# Reading the interface of a minibinder against an Ignavibacteria endonuclease domain

The starting design was a helical minibinder of 66 residues, set against an endonuclease domain-containing protein from an Ignavibacteria bacterium. It lay with its first and third helices against the target's C-terminal helix, while its N-terminal tail ran along a neighbouring target loop.

Target sequence: MRNPYEQIDMIKIARQMRKKMTPAERKLWERLRGRRLGGFKFLRQHVVRDSIADFYCHELRLIIEVDGEAHQSPIQQERDDERDFQLAAHGYCTVRVSNADVLTDLDAVCERLLDLIYAEIDHLL

Starting binder sequence: QEEGITVGQVREAMRLYRSLVEELGLSEEEASEIVEEFLREETGLSEEEVKQVVRYVVRYLRRRRQ

Predicted structure:
Amino acid sequence: MRNPYEQIDMIKIARQMRKKMTPAERKLWERLRGRRLGGFKFLRQHVVRDSIADFYCHELRLIIEVDGEAHQSPIQQERDDERDFQLAAHGYCTVRVSNADVLTDLDAVCERLLDLIYAEIDHLL
Amino acid sequence: QEEGITVGQVREAMRLYRSLVEELGLSEEEASEIVEEFLREETGLSEEEVKQVVRYVVRYLRRRRQ
Repeated sequence: MRNPYEQIDMIKIARQMRKKMTPAERKLWERLRGRRLGGFKFLRQHVVRDSIADFYCHELRLIIEVDGEAHQSPIQQERDDERDFQLAAHGYCTVRVSNADVLTDLDAVCERLLDLIYAEIDHLL
Repeated sequence: QEEGITVGQVREAMRLYRSLVEELGLSEEEASEIVEEFLREETGLSEEEVKQVVRYVVRYLRRRRQ
């Protein structure tokens, strides 16, 4: 018999997965889903520790965040940096891509992501 | 369930490609075909997915040499 708290967690996760994506998130997801980016499996709206990642690849421990256009305050940027640092301490790598880049040059975004992934795999020092 | 490519499989593809081109002197086309066969045997990826992976691996390795 399922634990009531487990049922609530599953509903919360399902609700997050059905949440409407921004146009940029939708465009990027079409390039990530179905192993389309380098053969790696990405998940959408995945819970990682205290956060929900826009996109996540478990094989790479890679979080991809699509950030709103460049209007982040210095305080918001410090919060993002602290979160990224805490996640890095637990083995996660966060890559942030801008809305504008996704909407205007999606191919370049995907190339940059693959370059970062392959550099890590190649063990570049 | 469709599993994705692993880090180890990509790393081995890179090492194989480098060896074929740099040590054995094969053309990039010949080396790519061999690495595609390796990935088809070692992964559950489709033929189209394998070709895409090899294309990106080759481009990455080529840019490092330039």

All structures and binding changes described here were computed by a predictive model, not measured.

The binder's Val10, Met14, Tyr56, Val57 and Tyr60 gathered around Tyr118 of the target helix. Binder arginines paired with that helix's acidic residues, Glu111, Asp115 and Asp122. At the target loop, the binder's Ile5 met Gly39 and Phe40, and its Glu49 paired with Arg35.

Every mutation below was made in the binder, and each variant was compared with its parent, the best design up to that point.

## Ile5→Ala

Ile5→Ala came out far behind in the prediction. In the parent, this tail residue packed against the target's Gly39 and Phe40 and formed a backbone hydrogen bond with Gly39. The variant could not be placed reliably on the target. Alanine keeps the same backbone groups, so the likely cause was the loss of nonpolar bulk that held the tail down.

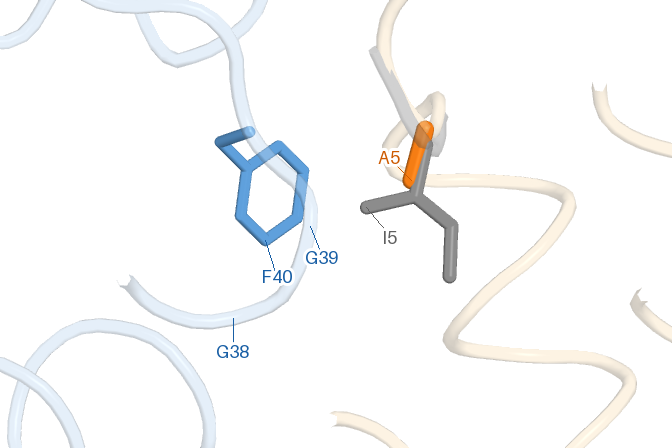
Ile5→Ala beside the target's Gly38, Gly39 and Phe40, with the old side chain gray, the new one orange and target residues blue. The close-ups each come from a single predicted structure, whose polar contacts are dashed; only those that persist from model to model count as bonds in the text.

## Arg63→Phe

Arg63→Phe underperformed badly in silico. Arg63, on the binder's third helix, had made a salt bridge to the target's Asp115, and the variant had no dependable binding mode. A phenyl ring offers a carboxylate neither charge nor a hydrogen bond, which probably made it a poor neighbour.

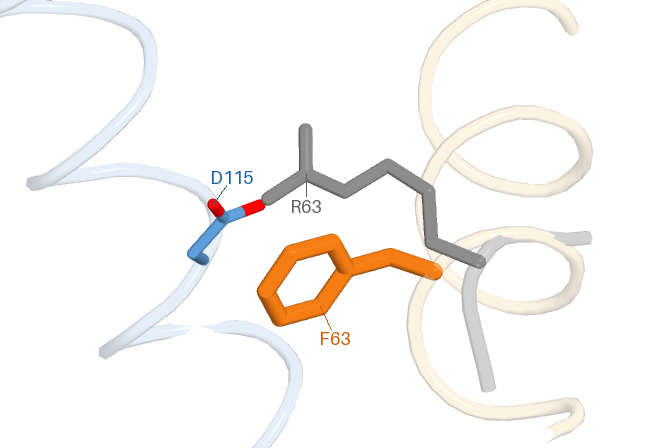
Arg63→Phe, overlaid on the parent's pose, with the target's Asp115.

## Val53→Glu

With Val53→Glu, the design fell far behind in the prediction. Val53, in the third helix, had only grazed the target's Gly38, Gly39 and Tyr118, yet its replacement left the docking uncertain. Glutamate may have been forced into a sheltered space with no partner for its charge. A residue with little direct contact can still have little freedom to change.

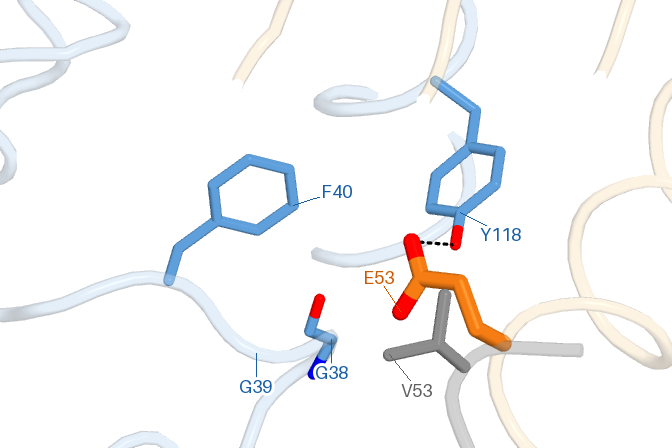
Val53→Glu near the target's Gly38, Gly39, Phe40 and Tyr118.

## Arg63→Lys

Arg63→Lys came out about level with the parent in the prediction. Lysine kept the salt bridge to the target's Asp115, although elsewhere the binder's Arg11 lost its hydrogen bond to the backbone of target Ile121. Set beside the phenylalanine result, this suggested that positive charge mattered more than the particular group carrying it. The starting design remained the parent.

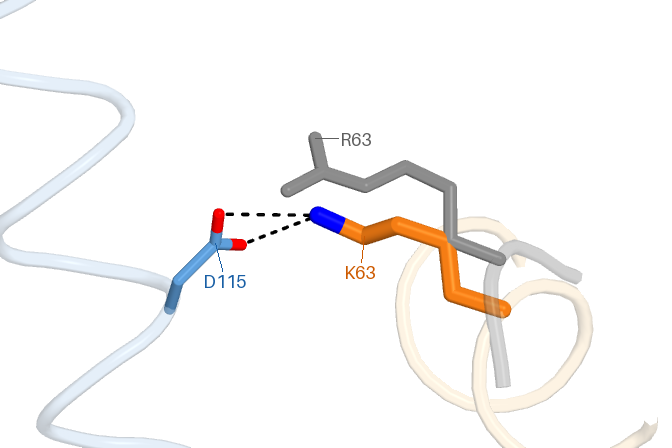
Arg63→Lys next to the target's Asp115.

## Gln1→Trp/Gly4→Ser/Gln52→Trp

Gln1→Trp/Gly4→Ser/Gln52→Trp underperformed by a wide margin in silico, and no convincing complex emerged. In the parent's tail, Gln1 had no stable contact and Gly4 only brushed the target's Arg35, Gly39 and Lys41. Gln52, in the third helix, lightly touched target Arg35 and Arg36. Such faint contacts did not explain the loss, and no single mutation could be blamed.

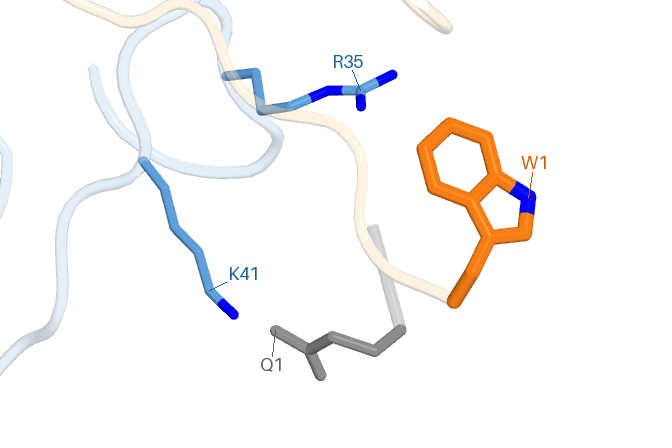
Gln1→Trp, overlaid on the parent's pose, with the target's Arg35 and Lys41.

## Glu49→Gln/Tyr56→Gln/Arg63→Lys

Glu49→Gln/Tyr56→Gln/Arg63→Lys came out far ahead in the prediction. All three positions lay along the third helix. Position 49 exchanged its salt bridge with the target's Arg35 for a hydrogen bond to the backbone of Gly34. Gln56 still packed against target Leu114 and Tyr118, as the tyrosine had, and also hydrogen-bonded to the backbone of Arg36 and Gly38. Lys63 reached target Glu111 as well as Asp115.

Elsewhere, the binder's Met14 gained contact with target Ile121. Binder Ile5 and Arg11 lost their hydrogen bonds to the target backbone, and binder Leu45 left target Arg35.

Glutamine's amide can both donate and accept hydrogen bonds, which suits the exposed backbone of a glycine-rich loop. Since Arg63→Lys alone had changed little, the glutamines probably contributed, but neither was tested by itself. All three mutations were carried forward.

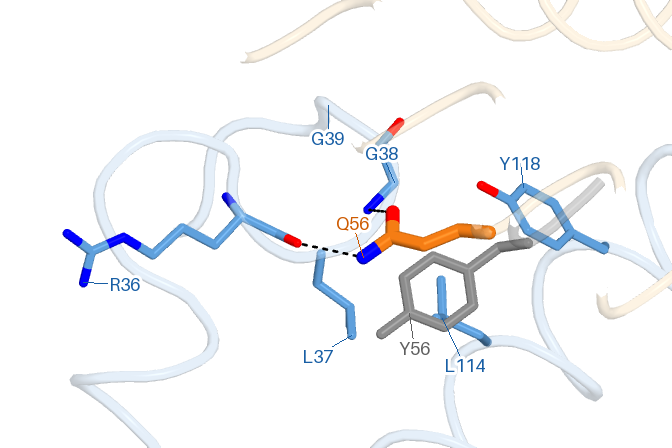
Tyr56→Gln among the target's Arg36, Leu37, Gly38, Gly39, Leu114 and Tyr118.

## Gly4→Arg/Met14→Glu/Lys63→Pro

Gly4→Arg/Met14→Glu/Lys63→Pro finished far behind its parent in the prediction and had no reliable placement. Gly4 had made only glancing contact with the target's Arg35. Met14, in the first helix, had rested on target Tyr118, Ile121 and Asp122, and Lys63 had paired with Glu111 and Asp115. Glutamate would bring like charge close to Asp122, while proline would remove the salt bridges and disturb the helix. Either could have been enough, but the variant did not separate their effects.

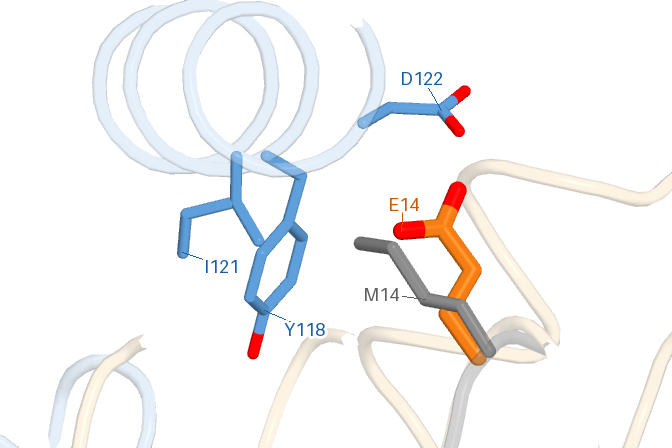
Met14→Glu, overlaid on the parent's pose, with the target's Tyr118, Ile121 and Asp122.

## Met14→Asn

Met14→Asn underperformed heavily in silico. Methionine's packing against the target's Tyr118, Ile121 and Asp122 gave way to an uncertain binding mode. Asparagine is shorter, more polar and less comfortable in a helix, so it probably could not cover the same largely nonpolar patch.

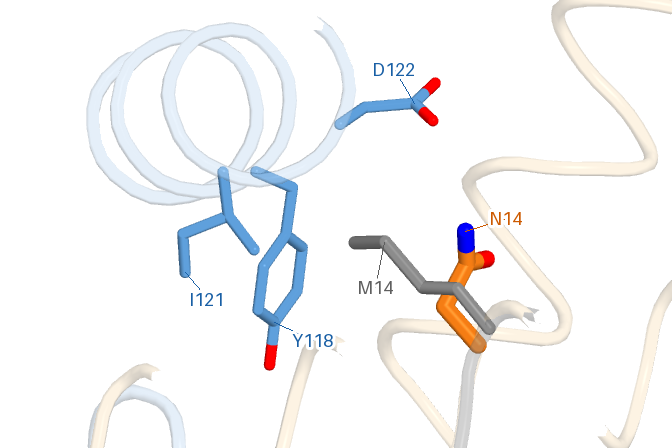
Met14→Asn, overlaid on the parent's pose, with the target's Tyr118, Ile121 and Asp122.

## Val10→Trp

Val10→Trp came out behind in the prediction. The tryptophan kept valine's contacts with the target's Tyr118 and Ile121 and extended to Asp122. Binder Ile5, Arg11 and Leu45 regained their earlier interactions, but Met14, one helical turn away, lost its packing on all of those same helix residues, Tyr118, Ile121 and Asp122. The large ring appeared to displace the methionine, so added bulk at one position cost contact at another.

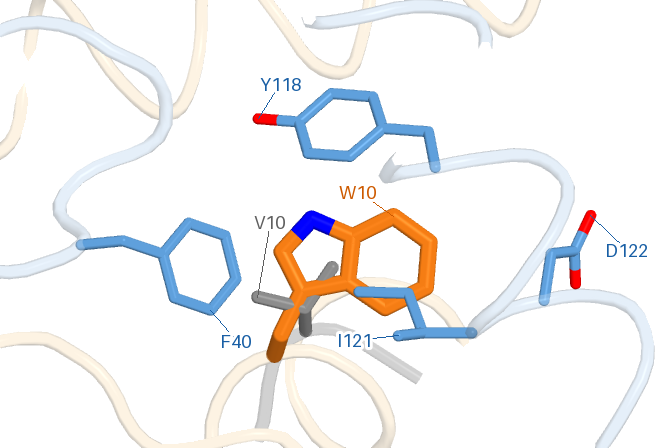
Val10→Trp with the target's Phe40, Tyr118, Ile121 and Asp122.

## Met14→Gln

Met14→Gln also landed far behind in the prediction. No trustworthy arrangement replaced the methionine's fit against the target's Tyr118, Ile121 and Asp122. Glutamine is close to methionine in length and forms helices readily, so the result pointed to polarity as the problem.

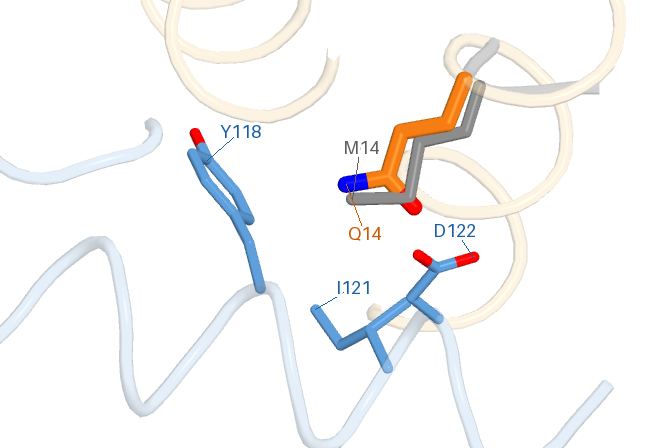
Met14→Gln, overlaid on the parent's pose, with the target's Tyr118, Ile121 and Asp122.

## Glu3→Gln/Arg15→Ser/Leu45→Ile

In silico, Glu3→Gln/Arg15→Ser/Leu45→Ile greatly underperformed the parent, and its position on the target was unresolved. Glu3 in the tail had made a backbone hydrogen bond to the target's Arg35. Arg15 in the first helix had leaned on target Leu125, and Leu45 in a loop had skimmed Arg35 and Gly39. Serine would give up arginine's long packing surface, but with three simultaneous mutations the cause remained open.

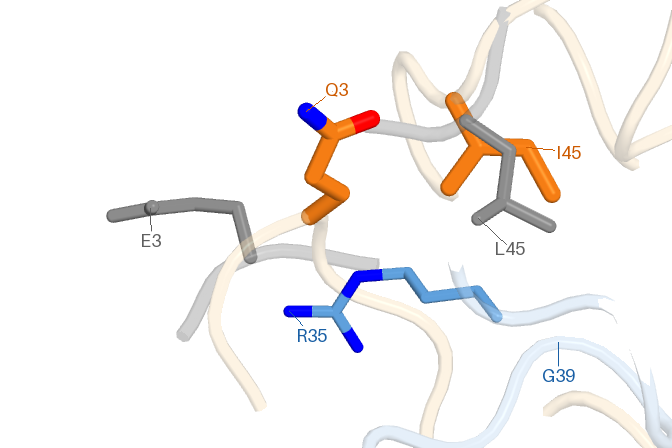
Glu3→Gln and Leu45→Ile, overlaid on the parent's pose, with the target's Arg35 and Gly39.

## Lys63→Trp

Lys63→Trp trailed far behind in the prediction. It removed the salt bridges to the target's Glu111 and Asp115, and the variant found no credible docking. As with phenylalanine, a bulky neutral ring seemed unable to stand in for a flexible cation at this acidic patch.

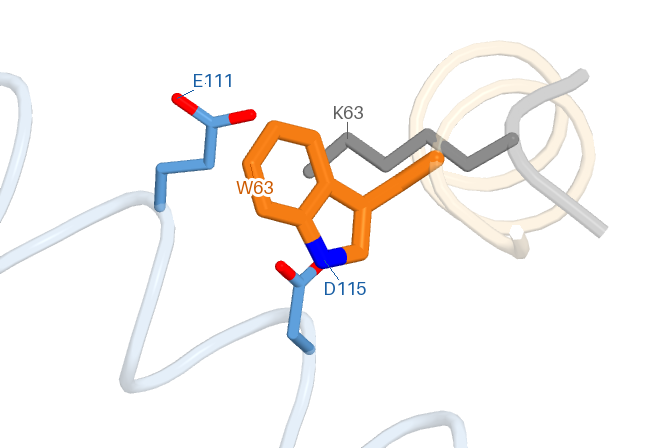
Lys63→Trp, overlaid on the parent's pose, with the target's Glu111 and Asp115.

## Arg11→Lys

Arg11→Lys outperformed the parent in silico. At this first-helix position, arginine had packed on the target's Leu125, whereas lysine lay against Ile121, Leu124 and Leu125. Its slimmer side chain may have settled more easily along the nonpolar end of the target helix.

The binder's Ile5 also recovered its backbone hydrogen bond to target Gly39, and binder Leu45 returned to target Arg35. In exchange, binder Glu3 lost its bond to Arg35 and binder Met14 its contact with Ile121. This variant became the parent.

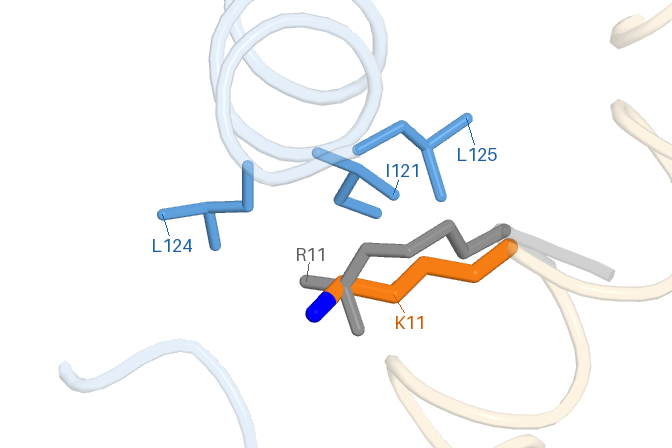
Arg11→Lys against the target's Ile121, Leu124 and Leu125.

## Met14→Lys

Met14→Lys came out a long way behind in the prediction. In this parent, methionine packed on the target's Tyr118 and Asp122, and with lysine the complex was poorly defined. Even a charge complementary to Asp122 did not compensate. Like the asparagine and glutamine variants, this suggested a need for a side chain that stays nonpolar to its tip.

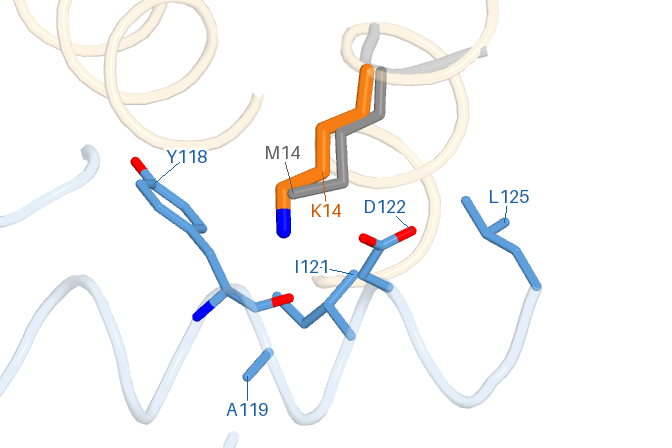
Met14→Lys, overlaid on the parent's pose, with the target's Tyr118, Ala119, Ile121, Asp122 and Leu125.

## Val57→Met

Val57→Met came out ahead in the prediction. Both side chains packed on the target's Tyr118 from the third helix. Meanwhile, binder Gln52 lost a hydrogen bond to the backbone of target Arg36, binder Gln56 left Tyr118, and binder Arg59 lost its salt bridge to target Glu111. The contacts therefore did not account for the gain. Methionine may have moulded better to the aromatic ring, and it generally favors helices more than valine does. The mutation was kept.

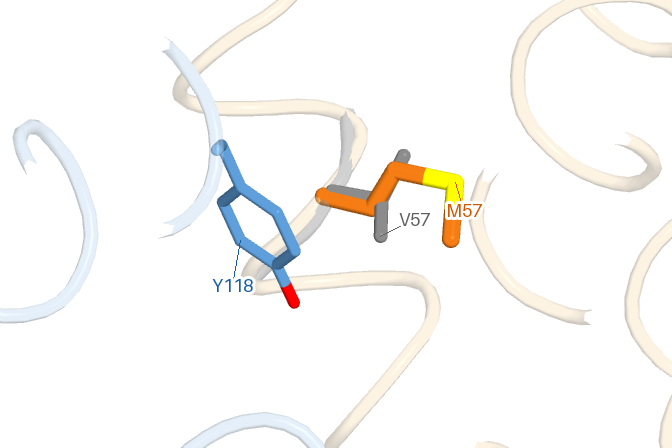
Val57→Met against the target's Tyr118.

## Gln49→Tyr

Gln49→Tyr underperformed sharply in silico. Glutamine had hydrogen-bonded to the backbone of the target's Gly34, which tyrosine scarcely reached. The binder's Leu45 and Gln52 also lost their packing on target Arg35 and Arg36, respectively. Binder Glu2 and Gln52 gained hydrogen bonds to target Lys41 and Arg36, and binder Lys11 touched target Ile121, but these did not make up the difference. The rigid ring probably fitted the loop's edge less well than a flexible amide.

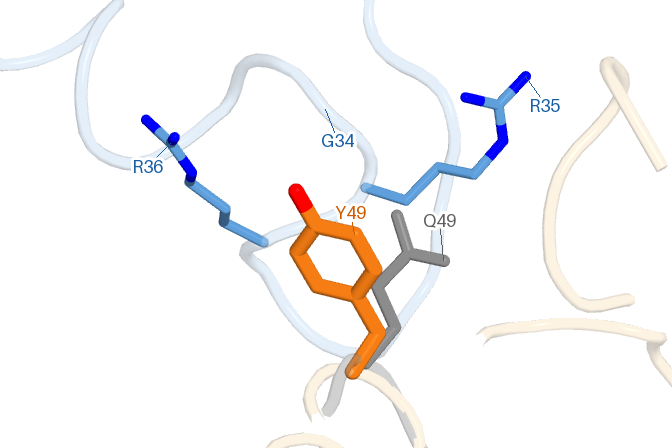
Gln49→Tyr beside the target's Gly34, Arg35 and Arg36.

## Ile5→Val

Ile5→Val performed about the same as the parent in silico. Valine preserved both the packing on the target's Gly39 and Phe40 and the backbone hydrogen bond to Gly39. Elsewhere, binder Lys11 gained contact with target Ile121, and binder Gln52 lost its packing on target Arg36. A branched nonpolar side chain appeared sufficient here, where alanine had not been in the starting design. The parent kept its isoleucine.

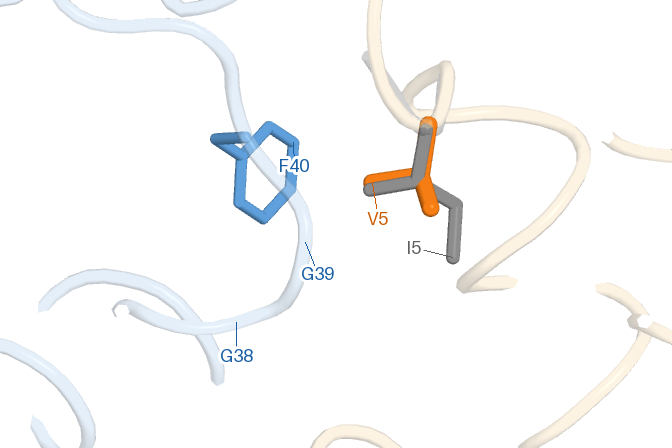
Ile5→Val beside the target's Gly38, Gly39 and Phe40.

## The final design

The best design overall carried Arg11→Lys/Glu49→Gln/Tyr56→Gln/Val57→Met/Arg63→Lys. It came out far ahead of the starting design in the prediction, with a confidently modelled interface.

Final binder sequence: QEEGITVGQVKEAMRLYRSLVEELGLSEEEASEIVEEFLREETGLSEEQVKQVVRQMVRYLRKRRQ

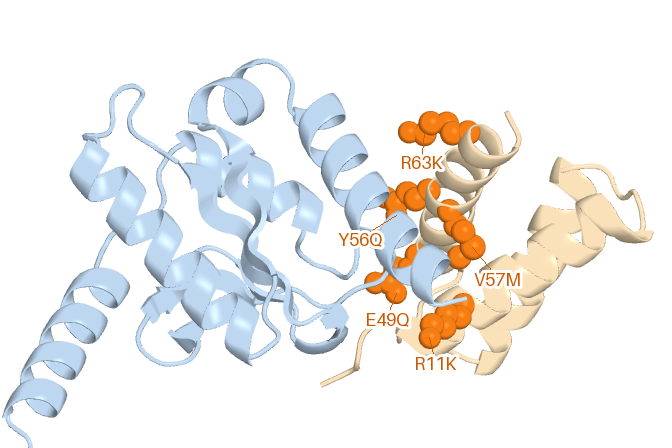
The whole final complex, with the target pale blue, the binder pale orange and the side chains that differ from the start as orange spheres.

## What this target wants from a binder

The predictions favored close nonpolar packing around the target's Tyr118 and Ile121. On the binder, that meant a compact valine at 10 and methionines at 14 and 57, with Lys11 lying along target Leu124 and Leu125. The binder's Tyr60 and Arg18 engaged target Asp122, and its Thr6 and Val7 met target Glu59, though these positions were never varied.

At the target's acidic Glu111 and Asp115, the predictions favored a cation at binder position 63. Along the target loop from Gly34 to Phe40, they favored isoleucine or valine at binder position 5, and glutamines at 49 and 56, introduced together, that bonded to the loop's backbone.

The mutations to avoid, by the same predictions, were polar or charged residues at 14, aromatic rings at 49 or 63, tryptophan at 10, glutamate at 53 and alanine at 5.